The target was a VRR-NUC domain-containing protein from Spirochaetia.

Target sequence: MEASFEGFTEEQKEEYKRCARLVHQAFLRAEPISGGFRLYLNAGRPSTDAPVSQVDGRTDFLLTKQDLQSFARLEMKACPFLTLTPAEKQETLILDMVESPEAQGFLQSHLKSYGYL

Starting nanobody, numbered sequentially along the chain: EVQLVESGGGLVQPGGSLRLSCAASRFTWNILLAYWVRQAPGKGLEWVSEIIVAGGITKYPDSVKGRFTISRDNAKNTLYLQMNSLRPEDTAVYYCAAQAPVDVTPGGLITKDYRGQGTLVTVSS

Predicted structure:
Amino acid sequence: MEASFEGFTEEQKEEYKRCARLVHQAFLRAEPISGGFRLYLNAGRPSTDAPVSQVDGRTDFLLTKQDLQSFARLEMKACPFLTLTPAEKQETLILDMVESPEAQGFLQSHLKSYGYL
Amino acid sequence: EVQLVESGGGLVQPGGSLRLSCAASRFTWNILLAYWVRQAPGKGLEWVSEIIVAGGITKYPDSVKGRFTISRDNAKNTLYLQMNSLRPEDTAVYYCAAQAPVDVTPGGLITKDYRGQGTLVTVSS
């Protein structure tokens, strides 16, 4: 099973990279679920201790539910063997990632490369 | 554009303590891994501490275990190395280093390694 930008327009690649960065910045933890993993993501609420992200002195790059939905659609386009389900629970964003049986091991390896596992 | 800047080096007597700081700036993505390496005069680089950022997991070689502590202050985006019970053999230029994403593909993160310019620690009577 391979993931690629095949079939992406340049606009879709840019949107994917924008959303993926926000998801990475918002990442809190991952836990196993049936067939995959659940990611817990900061819903963009500023911490009293520090901004969630400071890129070039900016503090306004916060993950929204719409960003997560966009990421999920584009990630599934690139990885048709995955099912990504965004949700919101108690001001935390959730991303459930489930892989088809044929993809065995893709999610674990993929999430390890991000430092999530 | 991306910067790691070390500070806090200096001259200290054996048995003394020093705290090194590393300010990280202009990173587009959260750092995955941060660490300290040192280079004694005429020697190669030696790894002396590591922190895996997402899990907060720290690691040390036996040569510094129990004496050195790596930590991170997320609020200030700063990495620290607390060095206690210093010995003359700890004399070296200390470098802060990090592995961080620079881009993403559907196959994963594309990463790059960064190292600061170093700060000199001299342990001498």

All structures and binding effects described here were computed rather than measured, and experiments might give different results.

## Mutant 1: Pro106 and Leu109

With phenylalanine in place of Pro106 and tryptophan in place of Leu109, both in CDR3, the mutant ranked far lower than the starting nanobody, which remained the template. Pro106 had rested against target Ala3, Ser4, Phe5, Tyr16 and Ala78, and Leu109 against target Tyr114. The mutant could not be placed reliably on the target. Either larger ring may have crowded its site.

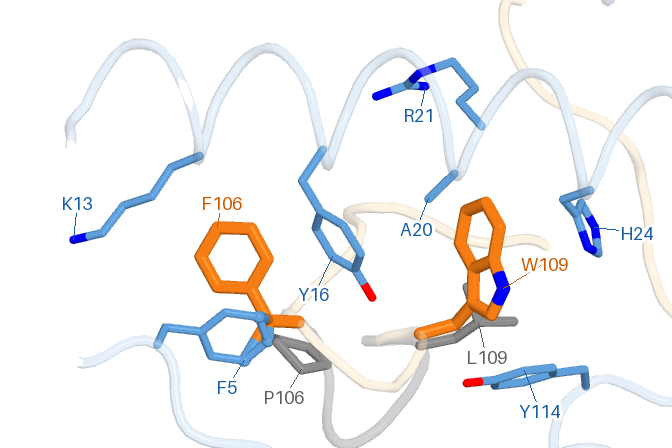
Phe106 and Trp109 near target Phe5, Tyr16, His24 and Tyr114, with old side chains in gray, new ones in orange and target residues in blue. Here and below, any dashes link polar atoms that lie close in one sampled model; the text goes by what most predictions agree on, which may be fewer bonds.

## Mutant 2: Gln99

Lysine in place of Gln99 in CDR3 was predicted to improve binding, and this mutant became the template. Glutamine had made no consistent contact, whereas lysine lay against target Ser113 and Tyr114, perhaps because of its longer reach. The nanobody also moved: Thr105 and Gly107 gained backbone hydrogen bonds to target Tyr16, and Leu109 met target His24. Trp29 left target Ala20 and His24, and Pro106 left target Ala78.

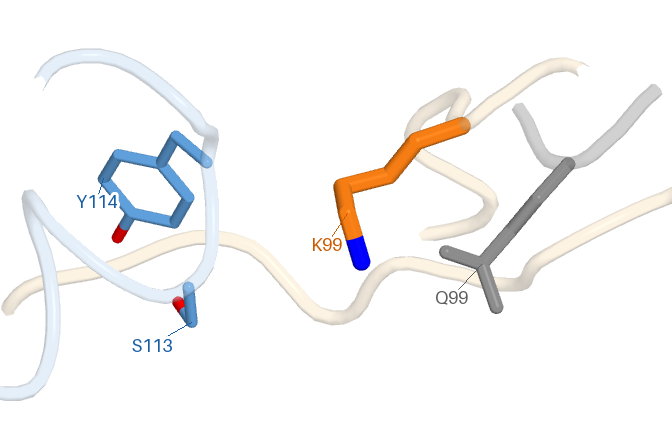
Lysine in place of Gln99, with target Ser113 and Tyr114.

## Mutant 3: Ile52

Asparagine in place of Ile52 in CDR2 had an essentially neutral predicted effect, and the template was kept. Isoleucine had made a hydrophobic contact with target Phe27, while asparagine touched target Gly115 and hydrogen-bonded to its backbone. In the altered pose, Val53 reached target Phe27 and Tyr116, but Lys99 withdrew from target Ser113 and Tyr114. These gains and losses may have cancelled.

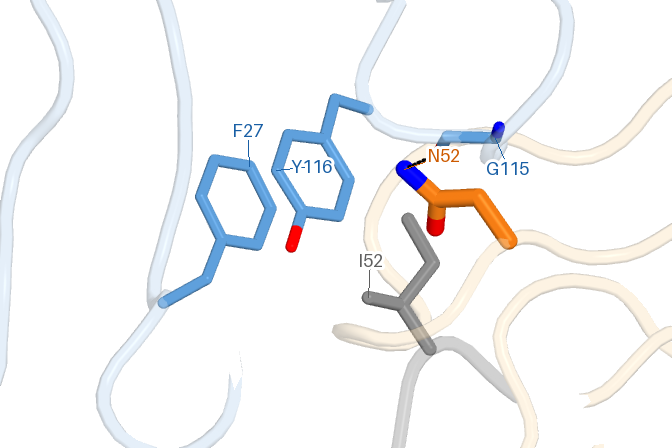
Asparagine in place of Ile52, with target Phe27, Gly115 and Tyr116.

## Mutant 4: Arg26, Gly107 and Gly108

This mutant combined serine in place of Arg26 in CDR1 with tyrosine in place of Gly107 and arginine in place of Gly108 in CDR3. It ranked far lower and was set aside. Arg26 had lacked a stable partner, but Gly107 had formed backbone hydrogen bonds to target Tyr16 and Glu75, and Gly108 had grazed the same region. No dependable complex was obtained, possibly because bulky side chains hindered the close approach of CDR3.

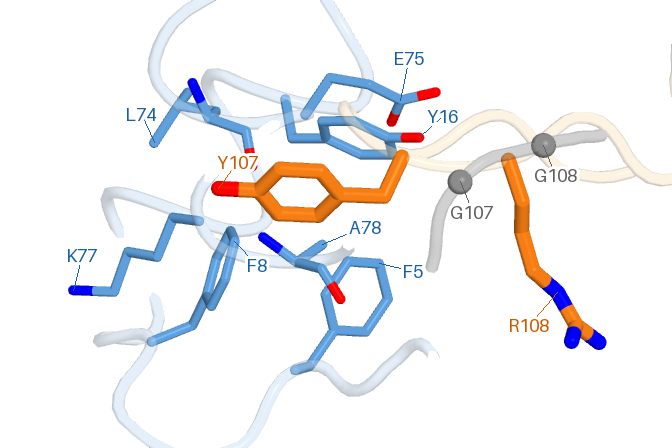
Tyr107 and Arg108 superimposed on the template pose, near target Phe5, Tyr16, Glu75 and Ala78.

## Mutant 5: Phe27, Val104 and Pro106

The nanobody received glutamate in place of Phe27 in CDR1, plus phenylalanine in place of Val104 and glycine in place of Pro106 in CDR3. The predicted effect was strongly negative, and none was retained. Binder Phe27 had made no regular contact, whereas Val104 had sat against target Tyr16 and Lys17, and Pro106 against target Ala3, Ser4 and Phe5. The new pose was uncertain. Extra bulk at 104 and loss of the rigid proline ring were both plausible causes.

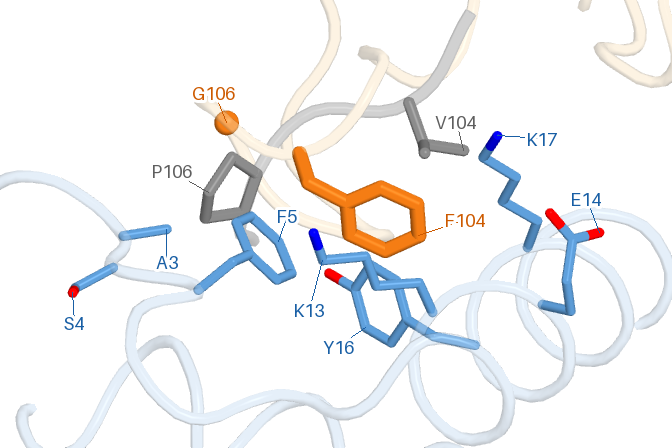
Phe104 and Gly106, with target Ala3, Ser4, Phe5, Tyr16 and Lys17.

## Mutant 6: Gly107

Phenylalanine in place of Gly107 was predicted to impair binding severely, so the template stood. Glycine had supplied backbone hydrogen bonds to target Tyr16 and Glu75, and without it no credible binding mode emerged. This single replacement suggested that a large ring did not fit where the CDR3 backbone met the target.

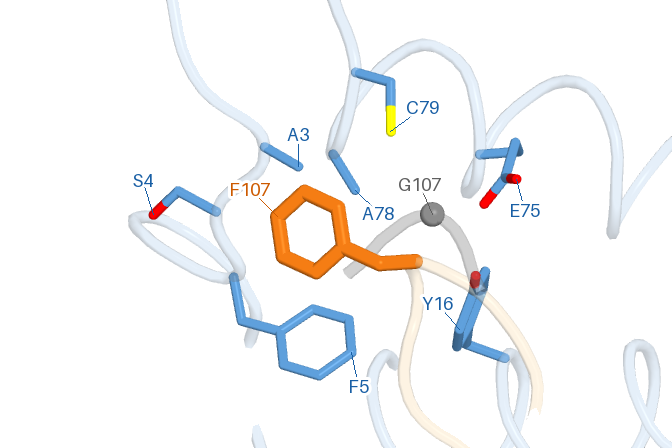
Phenylalanine in place of Gly107, overlaid on the template pose near target Tyr16, Glu75, Ala78 and Cys79.

## Mutant 7: Gly107

Asparagine in place of Gly107 left the ranking about unchanged and was not adopted. The bonds to target Tyr16 and Glu75 gave way to contact with target Ala3 and a hydrogen bond to its backbone. As the nanobody moved, Trp29 regained target Ala20 and His24, and Asn30 gained a backbone hydrogen bond to that histidine. Lys99 lost its packing, and Thr105 its bond to target Tyr16. A modest polar side chain thus seemed tolerable because other contacts compensated.

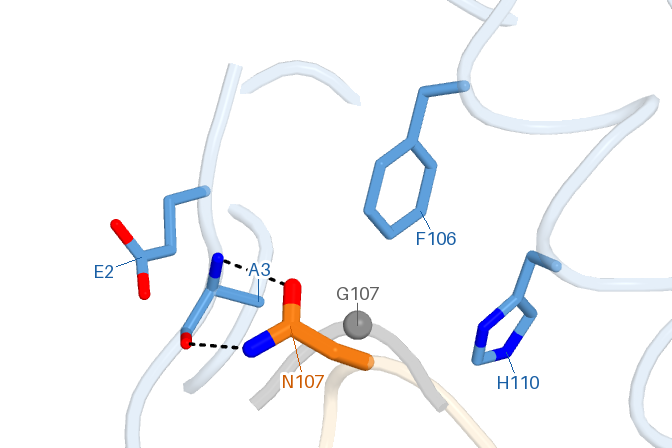
Asparagine in place of Gly107, with the template overlaid on the new pose near target Glu2, Ala3, Phe106 and His110.

## Mutant 8: Ala34 and Ile52

Methionine in place of Ala34 in CDR1 was paired with asparagine in place of Ile52 in CDR2. The mutant ranked higher and became the template. Position 52 again exchanged target Phe27 for packing and a hydrogen bond at target Gly115. The pose changed, bringing binder Phe27 onto target Ser53 and Ile57 onto target Leu117, while Lys99 lost its packing on target Ser113 and Tyr114.

Because Asn52 alone had been neutral, the gain pointed to Met34, by itself or in combination. Neither alanine nor methionine at 34 consistently touched the target, so direct contacts did not explain its contribution.

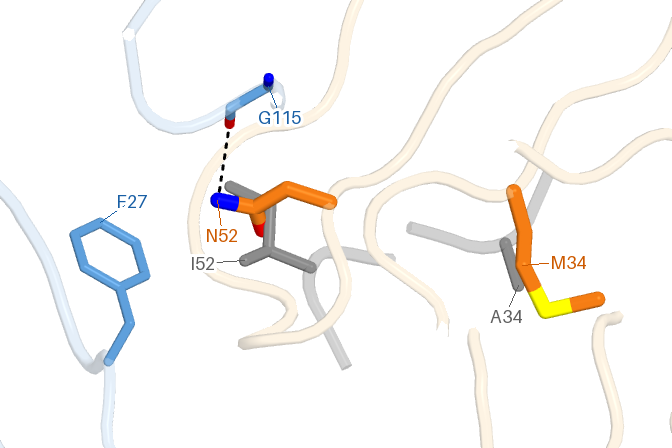
The Met34 and Asn52 replacements, with target Phe27 and Gly115.

## Mutant 9: Phe27, Lys99 and Gly107

Leucine in place of binder Phe27, serine in place of Lys99 and glutamate in place of Gly107 together had a large negative predicted effect and were dropped. In the template, Phe27 had lain against target Val52 and Ser53, Lys99 had only brushed target Ser113, and Gly107 had bonded to target Tyr16 and Glu75. The mutant had no reliable pose. A carboxylate at 107 might have been repelled by target Glu75, although that replacement was not tested alone.

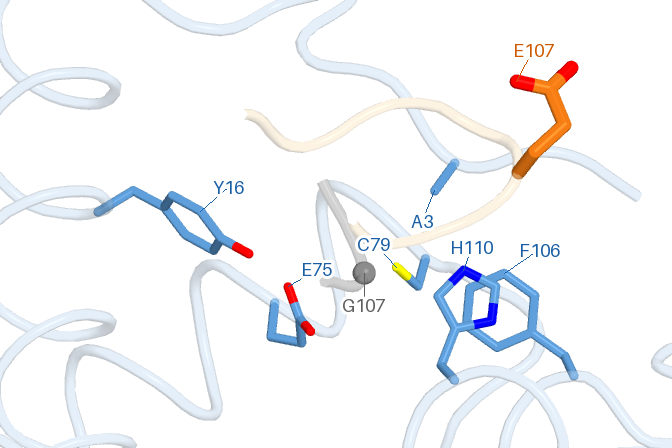
Glutamate in place of Gly107, superimposed on the template pose near target Tyr16, Glu75 and His110.

## Mutant 10: Lys99

With leucine in place of Lys99, the mutant ranked about level with the template, which was retained. Lysine had only a marginal contact with target Ser113, and leucine merely skimmed target Ser113 and Tyr114. Elsewhere, Val53 gained contact with target Pro51. The positive charge at 99 therefore appeared dispensable in this pose.

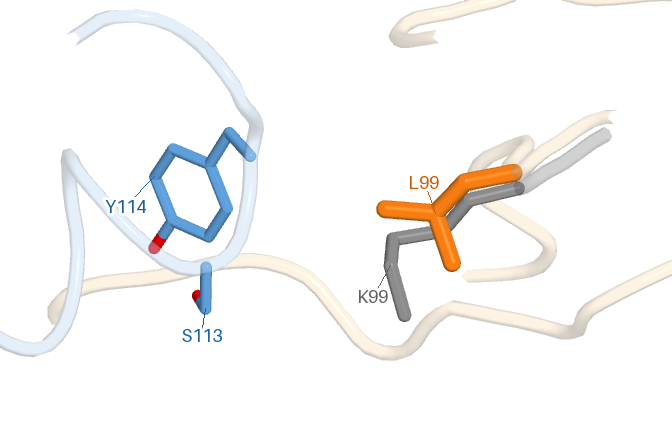
Leucine in place of Lys99, beside target Ser113 and Tyr114.

## Mutant 11: Thr28 and Leu32

Tyrosine in place of both Thr28 and Leu32 in CDR1 was predicted to impair binding greatly, and neither was kept. Thr28 had lightly touched target Ser53 and Val55, while Leu32 had packed against target Tyr114. The modelled complex was too uncertain to assign new contacts. One or both rings may have been too large for the available space.

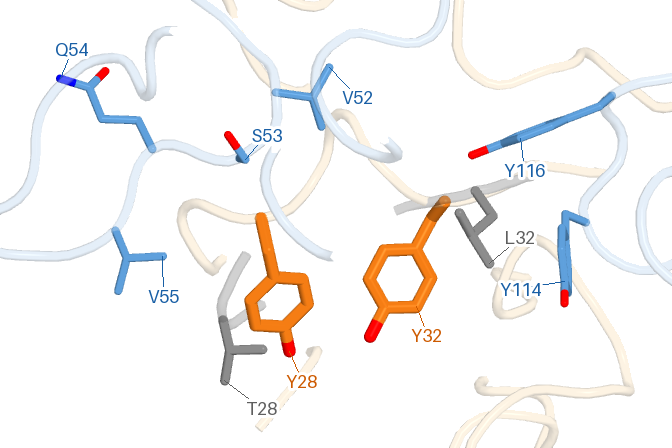
Tyr28 and Tyr32 overlaid on the template pose, with target Ser53, Val55, Tyr114 and Tyr116.

## Mutant 12: Trp29 and Leu33

A CDR1 mutant with phenylalanine in place of both Trp29 and Leu33 ranked far lower, leaving the template unchanged. Trp29 had rested on target Arg21, but Phe29 found no lasting partner. Phe33 kept the contact leucine had made with target Gly115. In the shifted pose, Ile31 reached target Gln25 and Val53 reached target Tyr116, while binder Phe27 and Leu32 left target Ser53 and Tyr114, respectively. Losing the broad indole ring, a good partner for arginine, may have mattered, as may the added bulk at 33.

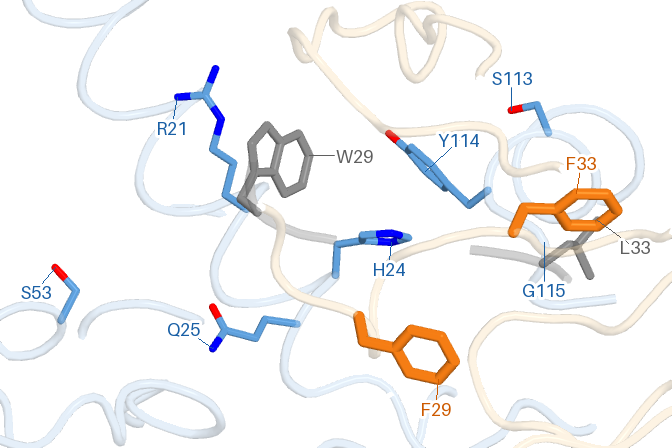
Phe29 and Phe33, with target Arg21, His24, Tyr114 and Gly115.

## Mutant 13: Leu32

For valine in place of Leu32, the predicted effect was negative, and leucine stayed. Both residues contacted target Tyr114. Gly107 gained a backbone hydrogen bond to that tyrosine, but Leu33 lost contact with target Gly115. The shorter, β-branched valine probably filled the site less well, despite being hydrophobic too.

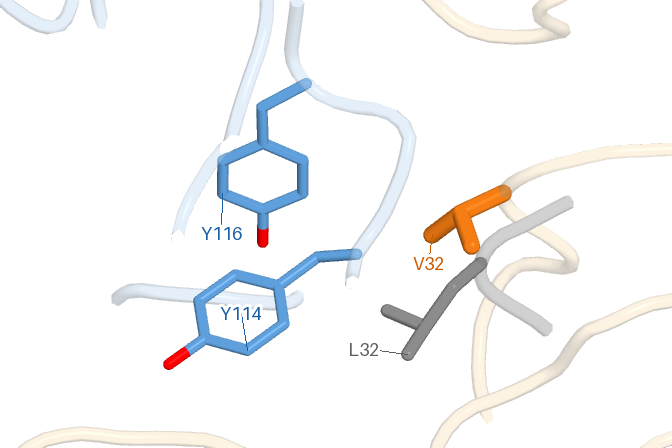
Valine in place of Leu32, beside target Tyr114 and Tyr116.

## Mutant 14: Val104

Glutamate in place of Val104 in CDR3 ranked far lower and was not carried forward. Valine had nestled against target Tyr16, Lys17 and Ala20, whereas the mutant could not be positioned with confidence. Although target Lys17 offered a possible charge partner, the site seemed to suit a compact nonpolar group, and burying a carboxylate there would probably have been costly.

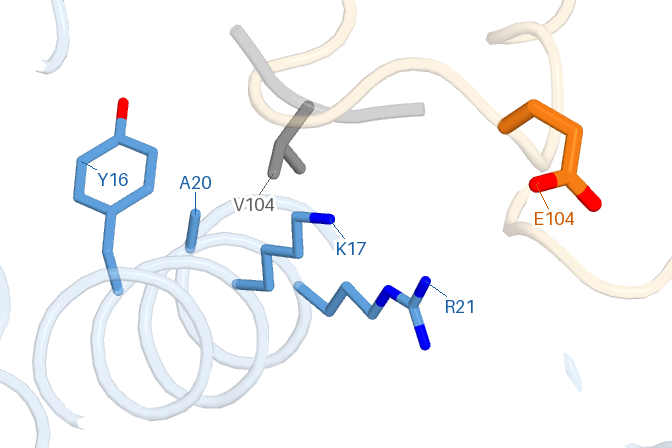
Glutamate in place of Val104, superimposed on the template pose with target Tyr16, Lys17, Ala20 and Arg21.

## Mutant 15: Ile31, Leu32 and Gly107

This mutant carried valine in place of Ile31, phenylalanine in place of Leu32 and histidine in place of Gly107. The set was predicted to impair binding markedly and was discarded. Position 31 had no stable contact before or after. Phe32 spread beyond target Tyr114 to Ser113 and Gly115. His107 traded glycine's bonds to target Tyr16 and Glu75 for packing on target Glu2 and Ala3 and a hydrogen bond to the latter's backbone.

The pose moved, and Asp103 gained a salt bridge with target Lys17. However, binder Phe27 left target Ser53, Leu33 left target Gly115, and Thr105 lost its bond to target Tyr16. The added contacts apparently did not offset these losses.

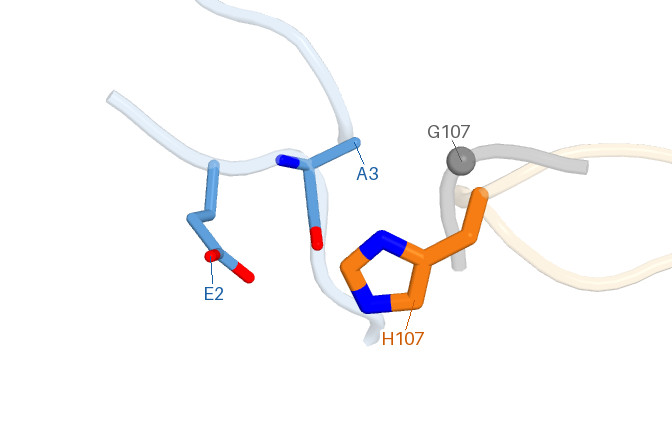
Histidine in place of Gly107, with the template overlaid on the new pose near target Glu2 and Ala3.

## Mutant 16: Gly108

Tyrosine in place of Gly108 in CDR3 ranked lower, so glycine was kept. Glycine had only grazed target Tyr16, Glu75, His110 and Tyr114, whereas tyrosine packed against target His110. Asp103 formed a salt bridge with target Lys17, and Pro106 gained target Tyr16 but lost target Ala3. Binder Phe27 left target Ser53, and Gly107 lost its backbone bond to target Tyr16. The ring may have won its contact by unseating neighbouring residues.

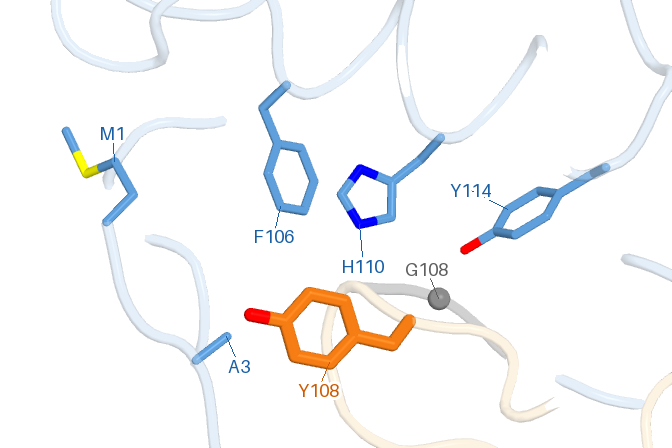
Tyrosine in place of Gly108, near target Ala3, Phe106, His110 and Tyr114.

## Mutant 17: Asn30, Asn52 and Val53

Histidine in place of Asn30 in CDR1 was combined with threonine in place of Asn52 and isoleucine in place of Val53 in CDR2. The predicted effect was positive, and all three entered the template. His30 preserved asparagine's hydrogen bond to the backbone of target His24 and its contact with target Gln25, and added packing on His24. Thr52 stayed against target Gly115 without the hydrogen bond. Ile53 reached target Pro51, whereas valine had lacked a steady partner.

Trp29 also regained target His24, while binder Phe27, Leu33 and Ile57 lost target Ser53, Gly115 and Leu117, respectively. Fuller packing around target His24 and Pro51 may have produced the gain, but no single replacement could be credited.

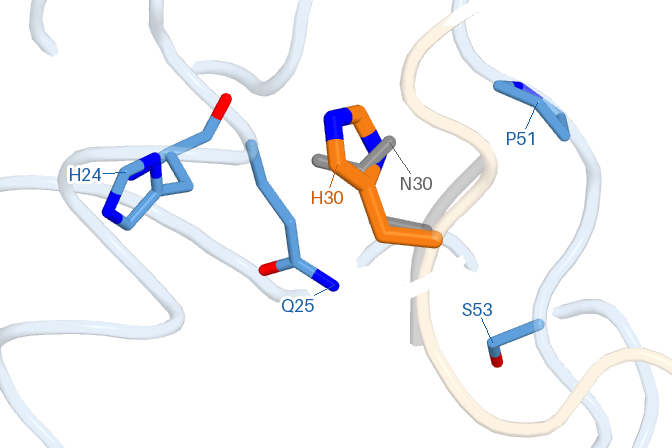
Histidine in place of Asn30, with target His24, Gln25, Pro51 and Ser53.

## Final design and target preferences

Mutant 17 was the best design overall, ranking far higher than the start, with a confidently predicted interface. It differed from the start by His30, Met34, Thr52, Ile53 and Lys99.

Final sequence: EVQLVESGGGLVQPGGSLRLSCAASRFTWHILLMYWVRQAPGKGLEWVSEITIAGGITKYPDSVKGRFTISRDNAKNTLYLQMNSLRPEDTAVYYCAAKAPVDVTPGGLITKDYRGQGTLVTVSS

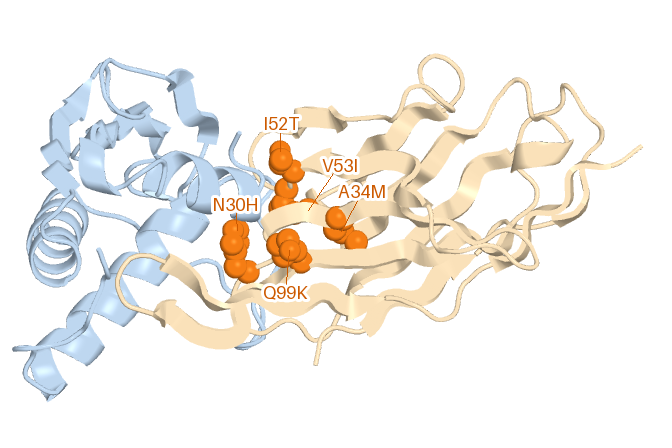
The whole final complex, with the target in pale blue, the nanobody in pale orange and side chains that differ from the start as orange spheres.

The predictions favored a compact CDR3 lying close to the target. Nonpolar Val104 fitted against target Tyr16, Lys17 and Ala20, Pro106 against target Ala3 to Phe5, and Leu109 against target His24 and Tyr114. Backbone hydrogen bonds joined Thr105 to target Tyr16, and Gly107 to target Tyr16 and Glu75.

In CDR1, the favored arrangement placed aromatic Trp29 and His30 on the target helix bearing Arg21, His24 and Gln25, and a leucine-sized group at 32 against target Tyr114 and Tyr116. In CDR2, position 52 accepted varied side chains, while nonpolar Ile53 and Ala54 met target Pro51 and Phe27. Lys59 and framework Asn74 bonded to the backbones of target Leu117 and Asp49, respectively, but were never varied. Methionine was favored at 34, at least alongside Asn52, and either lysine or leucine served at 99.

The predictions argued against glutamate at 104, aromatic rings at 107 or 108, and shortening Leu32 to valine. Replacing Trp29, Pro106 or Leu109, or making position 32 aromatic, was also disfavored, although that evidence came only from combined replacements.